The target is a bacterial DUF433 domain-containing protein.

Target sequence: MTEQKLLEKITFDTQIFDGKPIVCGRRLAIEHILGMLAAGDTIETLLEAYPWLEREDVQACLVYKNN

Starting minibinder sequence: SRQARNRRLIARLGVAAARVLAERGGMSDKDANARFHDRFMEALEKASPDITPEEIKQEAIRLIKQIQPSISEEQIREAVSRVPP

Backbone model:
Amino acid sequence: MTEQKLLEKITFDTQIFDGKPIVCGRRLAIEHILGMLAAGDTIETLLEAYPWLEREDVQACLVYKNN
Amino acid sequence: SRQARNRRLIARLGVAAARVLAERGGMSDKDANARFHDRFMEALEKASPDITPEEIKQEAIRLIKQIQPSISEEQIREAVSRVPP
């Protein structure tokens, strides 16, 4: 999946977290995922915690951070 | 930091909530997680930035009871109490 296609998973809704970037249109901000990874959580732990989340969604957060 | 601690607690409470709703509430894990997650995050978005881990746990308990009133408060508190801060 291209980085452009991955970035399509990241959206903005002014009614959710004041327009912070969110994943899959849900109330989960990129900063929440990145903060958990920075604190030492693994991708596997994140996917277990959010069963609707896919590995590519986490990858999209990382791509967004690096852009 | 307080924010990192709270984010980890919130994620772990989501897992505990989905499990008790699925095991005790007669719904699938995916449906339980979806019903709980969006409502929990919305409630916490409106909460004071000084919210404590105890207050976060109490909100989770309240929402689990709201989603599935048939689950006893004792069962909910047991599930939530096992979550490390």
């Amino acid at each position: 999946m291209t980085e452009q296609k991955l970035l399509e998973k990241i959206t903005f809704d002014t009614q959710i977290f004041d327009g912070k970037p969110i994943v899959c249109g849900r109330r989960l901000a990129i900063e929440h995922i990145l903060g958990m990874l920075a604190a030492g959580d693994t991708i596997e732990t994140l996917l277990e915690a959010y069963p609707w989340l896919e590995r590519e969604d986490v990858q999209a957060c990382l791509v967004y951070k690096n852009n | 930091s307080r924010q990192a601690r709270n984010r980890r607690l919130i994620a772990r409470l989501g897992v505990a909530a989905a499990r008790v709703l699925a095991e005790r509430g007669g719904m699938s894990d995916k449906d339980a997680n979806a019903r709980f997650h969006d409502r929990f995050m919305e409630a916490l978005e409106k909460a004071s930035p000084d919210i404590t881990p105890e207050e976060i746990k109490q909100e989770a308990i309240r929402l689990i009871k709201q989603i599935q009133p048939s689950i006893s408060e004792e069962q909910i508190r047991e599930a939530v109490s096992r979550v490390p801060p």

None of these binders has been made or tested, so every structure and binding effect here is computed rather than measured.

Is the E45D variant a weaker or stronger partner for the target? Weaker, the prediction suggests. The mutation keeps the negative charge of Glu45, in the binder's second helix, but shortens its reach. Neither this variant nor the starting design has a reliable placement on the target, so contacts can't explain the drop. The starting design remains the current lead.

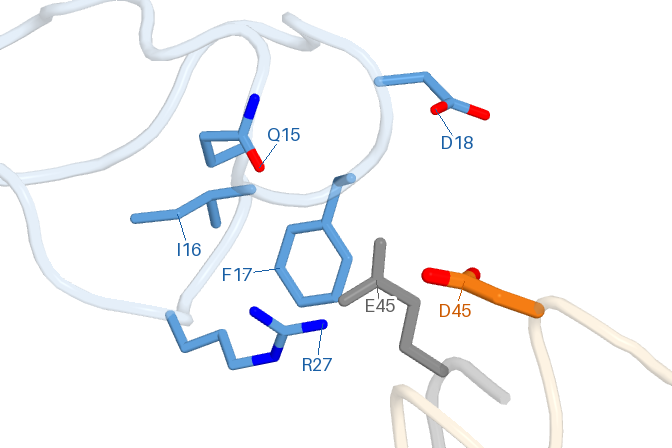
E45D is shown with the old side chain in gray, the new one in orange, and target residues including Phe17, Asp18 and Arg27 in blue. In every panel, a dashed line is a polar contact in that particular model; some don't hold up in repeat predictions, and the text doesn't count them.

Is E42A predicted to strengthen or weaken binding? Predicted to weaken it. Alanine removes the charge and most of the side chain of binder Glu42, about a turn earlier in the same helix. The binding arrangement is uncertain before and after, which leaves the cause open.

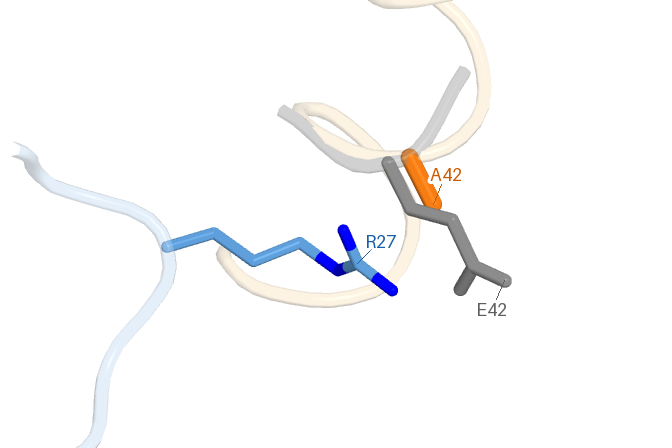
E42A is shown with target Arg27.

With E45S, is modelled binding tightened or loosened? Loosened, by the look of it. Serine leaves binder position 45 polar, but short and uncharged, and the binder still finds no convincing place to sit.

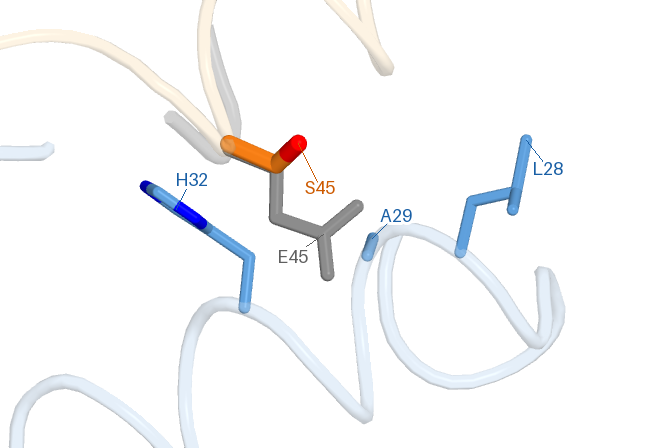
E45S appears with target Leu28, Ala29 and His32, with the old binder overlaid on the new pose.

Does M41W improve the binder's predicted affinity? No, it drops. A flexible methionine in the second helix becomes a broad, rigid tryptophan. Such a ring needs more room, but the complex is too uncertain to blame a particular clash.

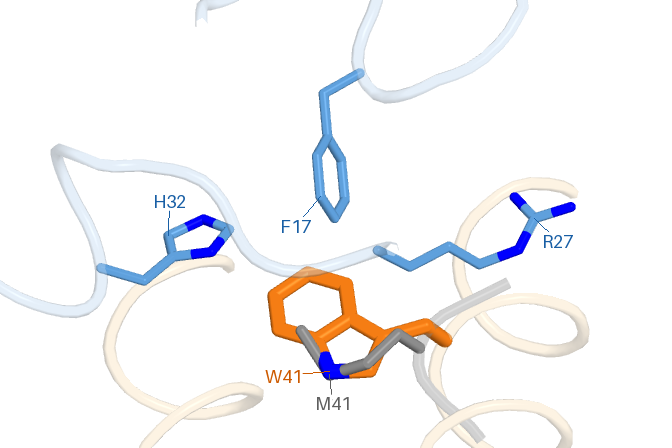
M41W is shown with target Phe17, Arg27 and His32.

Does H37S make the binder a weaker or stronger partner? Weaker, as modelled. Binder His37, also in the second helix, exchanges its ring for a small hydroxyl-bearing side chain. That leaves less surface for packing, though neither version offers dependable contacts to compare.

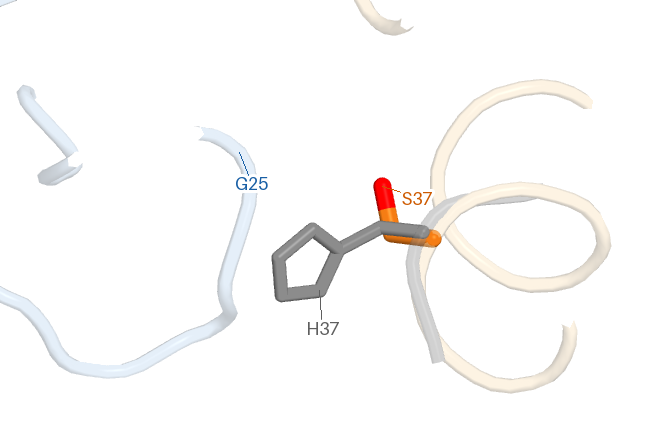
H37S appears with target Gly25, with the old binder overlaid on the new pose.

Is E45L expected to strengthen or weaken binding? Expected to weaken it. Leucine offers roughly the bulk of binder Glu45 in hydrophobic form. The placement stays unresolved, but the result hints that size alone is not enough here.

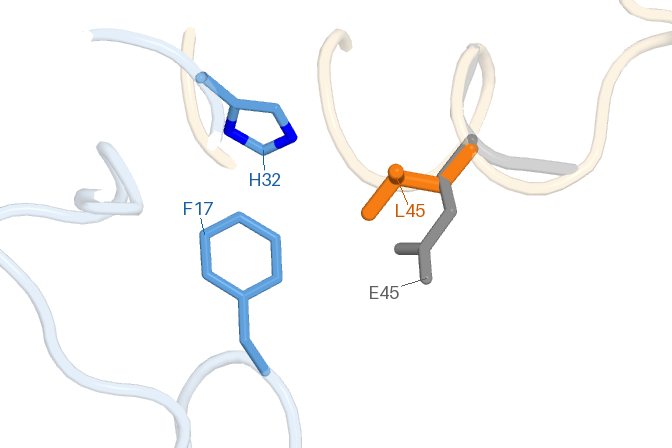
E45L appears with target Phe17 and His32, with the old binder superimposed on the new pose.

Does E45P tighten or loosen the binder's hold? It loosens it, going by the prediction. Proline removes the charge and, lacking a backbone amide hydrogen, tends to disrupt helices. Either could matter, and there is no trustworthy complex to tell them apart.

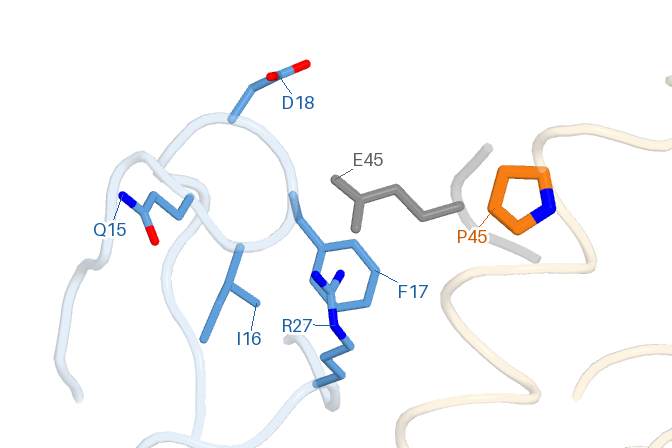
E45P is shown with target Gln15, Ile16, Phe17, Asp18 and Arg27.

Does computed affinity improve with D38A? No, it falls. Alanine usually suits a helix better than aspartate, but that brings no net benefit at Asp38 in the binder's second helix. With the docking still unclear, no contact accounts for the loss, and the starting design is still the current lead.

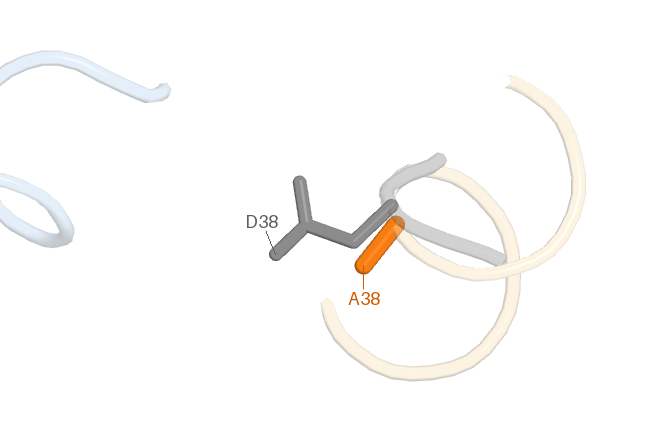
D38A is shown with the old binder overlaid on the new pose and no target residue near enough to draw.

Is the G14H variant a weaker or stronger partner? Stronger, the prediction suggests, and it becomes the current lead. With glycine at this spot in its first helix, the binder had no clear placement. It now has one, with His14 resting against target Ala49 and Tyr50. The ring plausibly supplies packing surface that glycine lacks, and replacing a flexible glycine may also steady the helix.

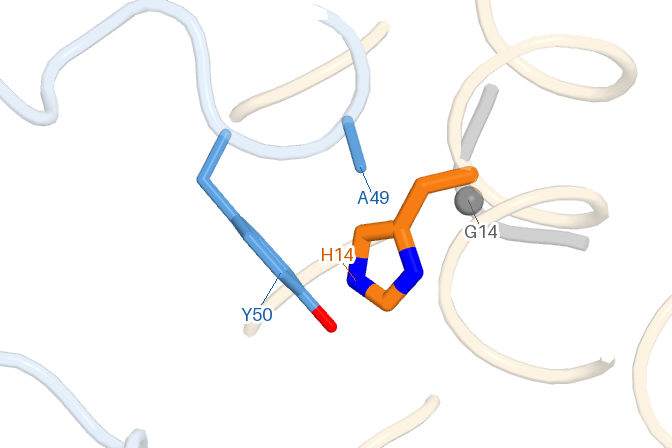
G14H is shown with target Ala49 and Tyr50.

Is V15R predicted to strengthen or weaken binding? Predicted to weaken it greatly. In the current lead, binder Val15 sits beside His14 and packs against target Glu48 and Ala49. Arginine might seem a natural partner for that glutamate, yet the variant loses its defined placement. A compact hydrophobic side chain probably fits this stretch of target helix better than a long, charged one.

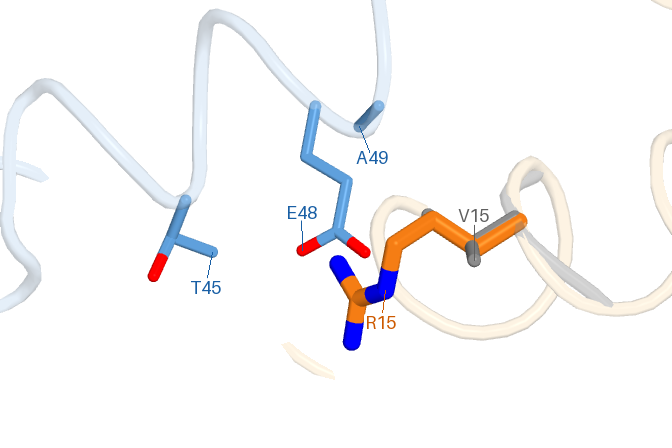
V15R appears with target Thr45, Glu48 and Ala49, with the variant overlaid on the earlier design's pose.

With H14N, is modelled binding tightened or loosened? Loosened, and by a lot. Binder His14 lies against target Ala49 and Tyr50, whereas asparagine leaves the complex uncertain again. Since both glycine and asparagine fare worse, the histidine ring itself seems to matter, beyond simply having a side chain or a polar group there.

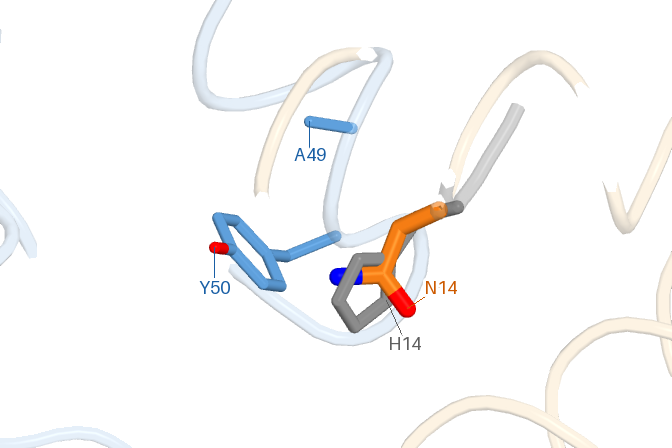
H14N is shown with target Ala49 and Tyr50.

Does E45V improve predicted affinity? No, it drops sharply. In the current lead, binder Glu45 hydrogen-bonds to the backbone of target Phe17, packs against that residue and forms a salt bridge with target Arg27. Valine's side chain can make neither polar interaction, and no reliable docking remains. A need for both charge and reach would also fit the earlier results with aspartate, serine, leucine and proline.

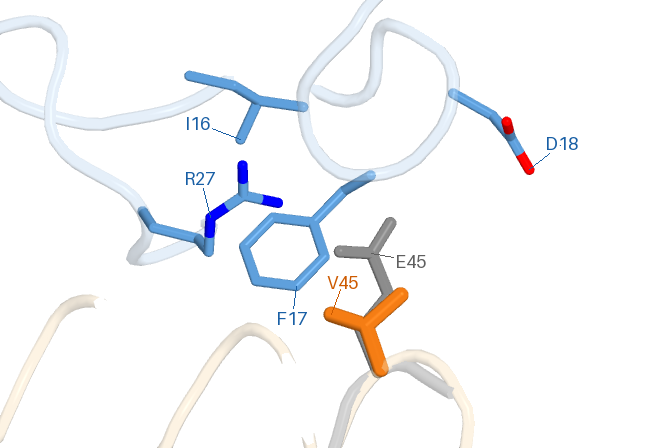
E45V appears with target Ile16, Phe17, Asp18 and Arg27, with the variant superimposed on the earlier design's pose.

Does H37Q make a weaker or stronger partner? Much weaker, as modelled. Binder His37 hydrogen-bonds to the backbone of target Arg27 and nestles against target Leu28, Tyr50 and Trp52. Glutamine can form hydrogen bonds too, but with it the binder's position becomes unclear. Together with the serine result, this suggests that the site favors a flat ring able to pack and hydrogen-bond at once.

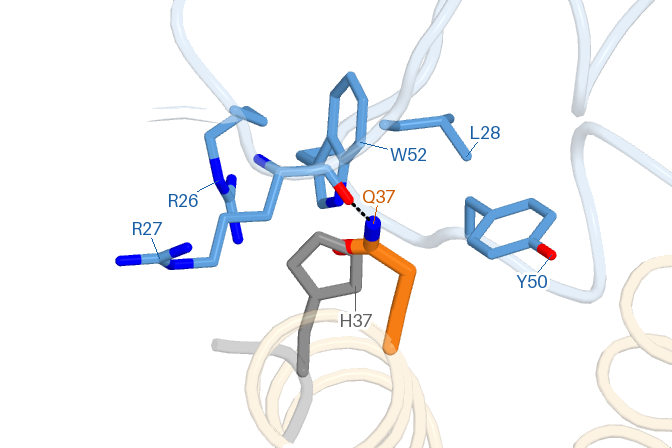
H37Q is shown with target Arg26, Arg27, Leu28, Tyr50 and Trp52.

Is R12L expected to strengthen or weaken binding? Expected to strengthen it greatly, making G14H+R12L the current lead. Neither arginine nor leucine at this first-helix position keeps a consistent contact with the target, so direct contacts don't explain the gain. The neighboring binder residue, Ala11, does begin to pack against target Tyr50. Leucine may help by stabilizing the binder's fold or adjusting how the helix sits.

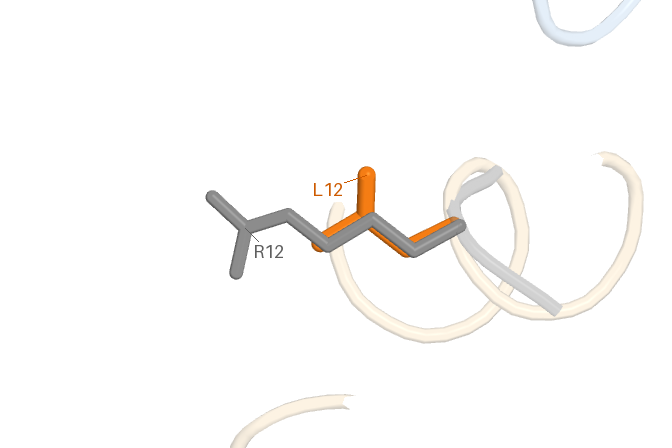
R12L is shown with no target residue close enough to draw.

Does L63A tighten or loosen the binder's hold? It loosens it severely, going by the prediction. Leu63, in the binder's third helix, has no lasting contact with the target, yet trimming it to alanine leaves the complex ill-defined. One possible reason is that leucine provides internal packing that holds the binding helices in place.

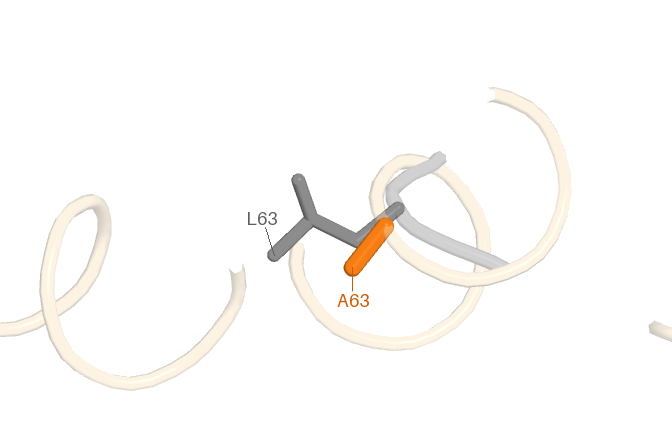
L63A is shown with the variant overlaid on the earlier design's pose and no target residue near enough to draw.

Does computed affinity improve with R7Y? No, it falls. Arg7, in the binder's first helix, lies against target His32, Gly35 and Met36. Tyrosine keeps His32 and Gly35, gives up Met36, and both touches and hydrogen-bonds to target Glu31.

Elsewhere, binder Arg19 gains a salt bridge to target Glu48, and binder Met41 gains packing against target Phe17 and His32. Binder Ile10 loses touch with target His32, and binder Asp38 loses its salt bridge to target Arg26. These mixed changes give no clear explanation, though a rigid ring may be awkward so close to the target helix. New contacts evidently don't guarantee a better design.

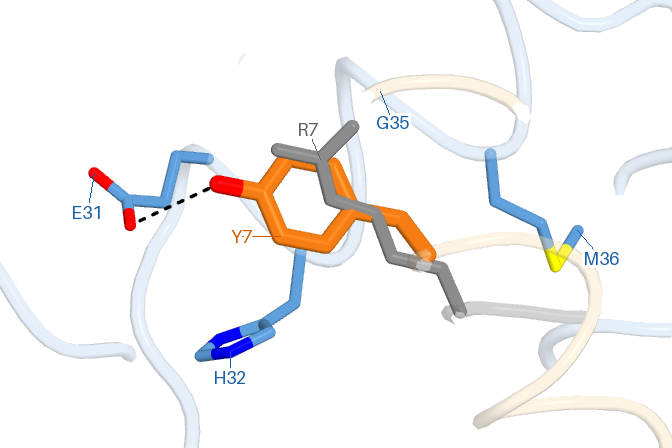
R7Y is shown with target Glu31, His32, Gly35 and Met36.

Is the R7A variant a weaker or stronger partner? Stronger, the prediction suggests, so R7A+R12L+G14H becomes the current lead. Alanine meets target His32, Gly35 and Met36, as arginine did, with much less bulk. Binder Ala4 now reaches target Gly35 and Ala39, and binder Arg8 also meets Ala39. A small side chain opposite a glycine probably lets the helices lie closer together.

The contacts made by binder Ile10 and Asp38 disappear just as they did with tyrosine, so those losses alone are unlikely to explain that earlier drop.

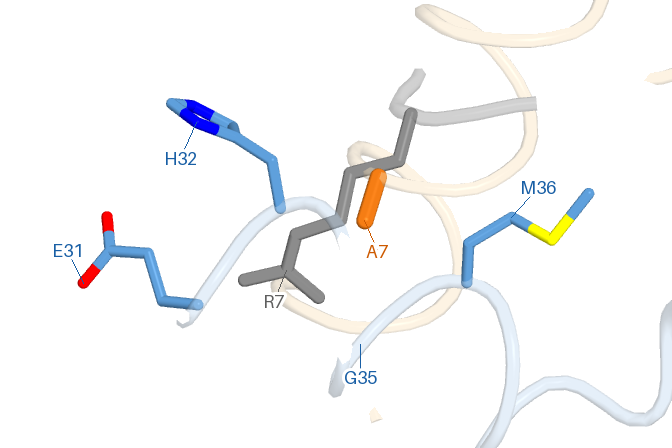
R7A is shown with target Glu31, His32, Gly35 and Met36.

Is V15H predicted to strengthen or weaken binding? Predicted to weaken it greatly. Binder Val15 fits against target Glu48 and Ala49, and with histidine the binder no longer docks convincingly. Like arginine, histidine is larger and more polar than valine, which supports the idea that this spot prefers something compact and hydrophobic.

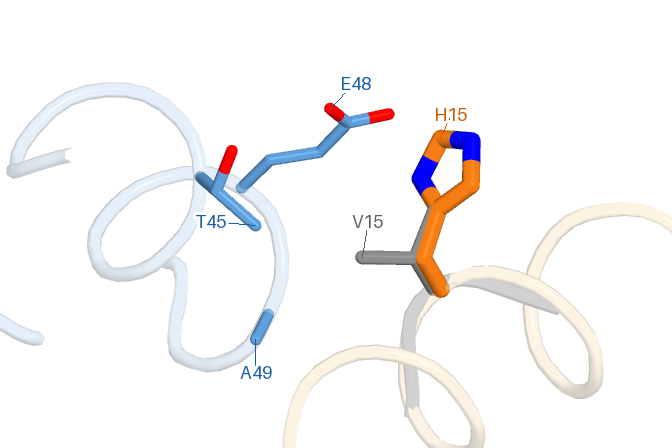
V15H appears with target Thr45, Glu48 and Ala49, with the variant superimposed on the earlier design's pose.

The best design overall is R7A+R12L+G14H, which has a confidently modelled interface and is predicted to bind far better than the starting design.

Final sequence: SRQARNARLIALLHVAAARVLAERGGMSDKDANARFHDRFMEALEKASPDITPEEIKQEAIRLIKQIQPSISEEQIREAVSRVPP

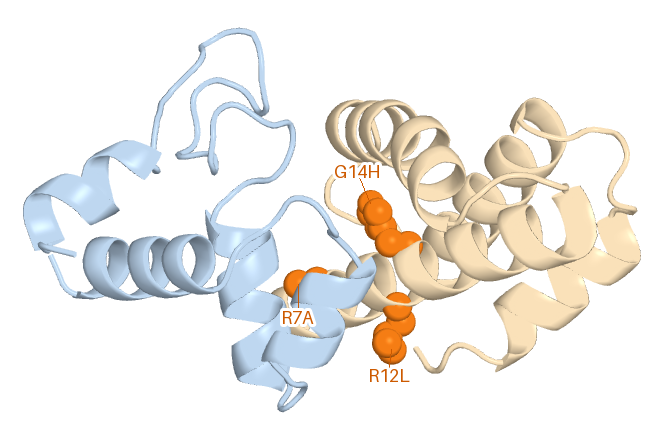
The final complex shows the target in pale blue and the binder in pale orange, with the R7A, R12L and G14H side chains as orange spheres.

So what does this target want from a binder? Along the binder's first helix, the predictions favor close packing: a small alanine at position 7 against target His32, Gly35 and Met36, a histidine ring at 14 against target Ala49 and Tyr50, and a compact valine at 15 against target Glu48 and Ala49. Binder Ala4 and Ala11 extend that surface, while binder Arg8 and Arg19 form salt bridges with target Asp41 and Glu48, respectively, though no trial varies those positions.

On the second helix, the predictions favor histidine at 37, which bonds to the backbone of target Arg27 and packs against target Leu28 and Tyr50, and glutamate at 45, which reaches both the target's Phe17 backbone and its Arg27 side chain. Binder Met41, against target Phe17, Arg27 and His32, and binder Glu42, against target Arg27, also look worth keeping, as does binder Asp38, although the evidence for each is a single mutation in a poorly placed design. Away from the interface, leucine is favored at binder positions 12 and 63, perhaps for structural support.

The changes to avoid in the binder, by these predictions, are bulk at 7, larger polar side chains at 15, tryptophan at 41, losing the ring at 14 or 37, shortening or neutralizing Glu45, and trimming Leu63.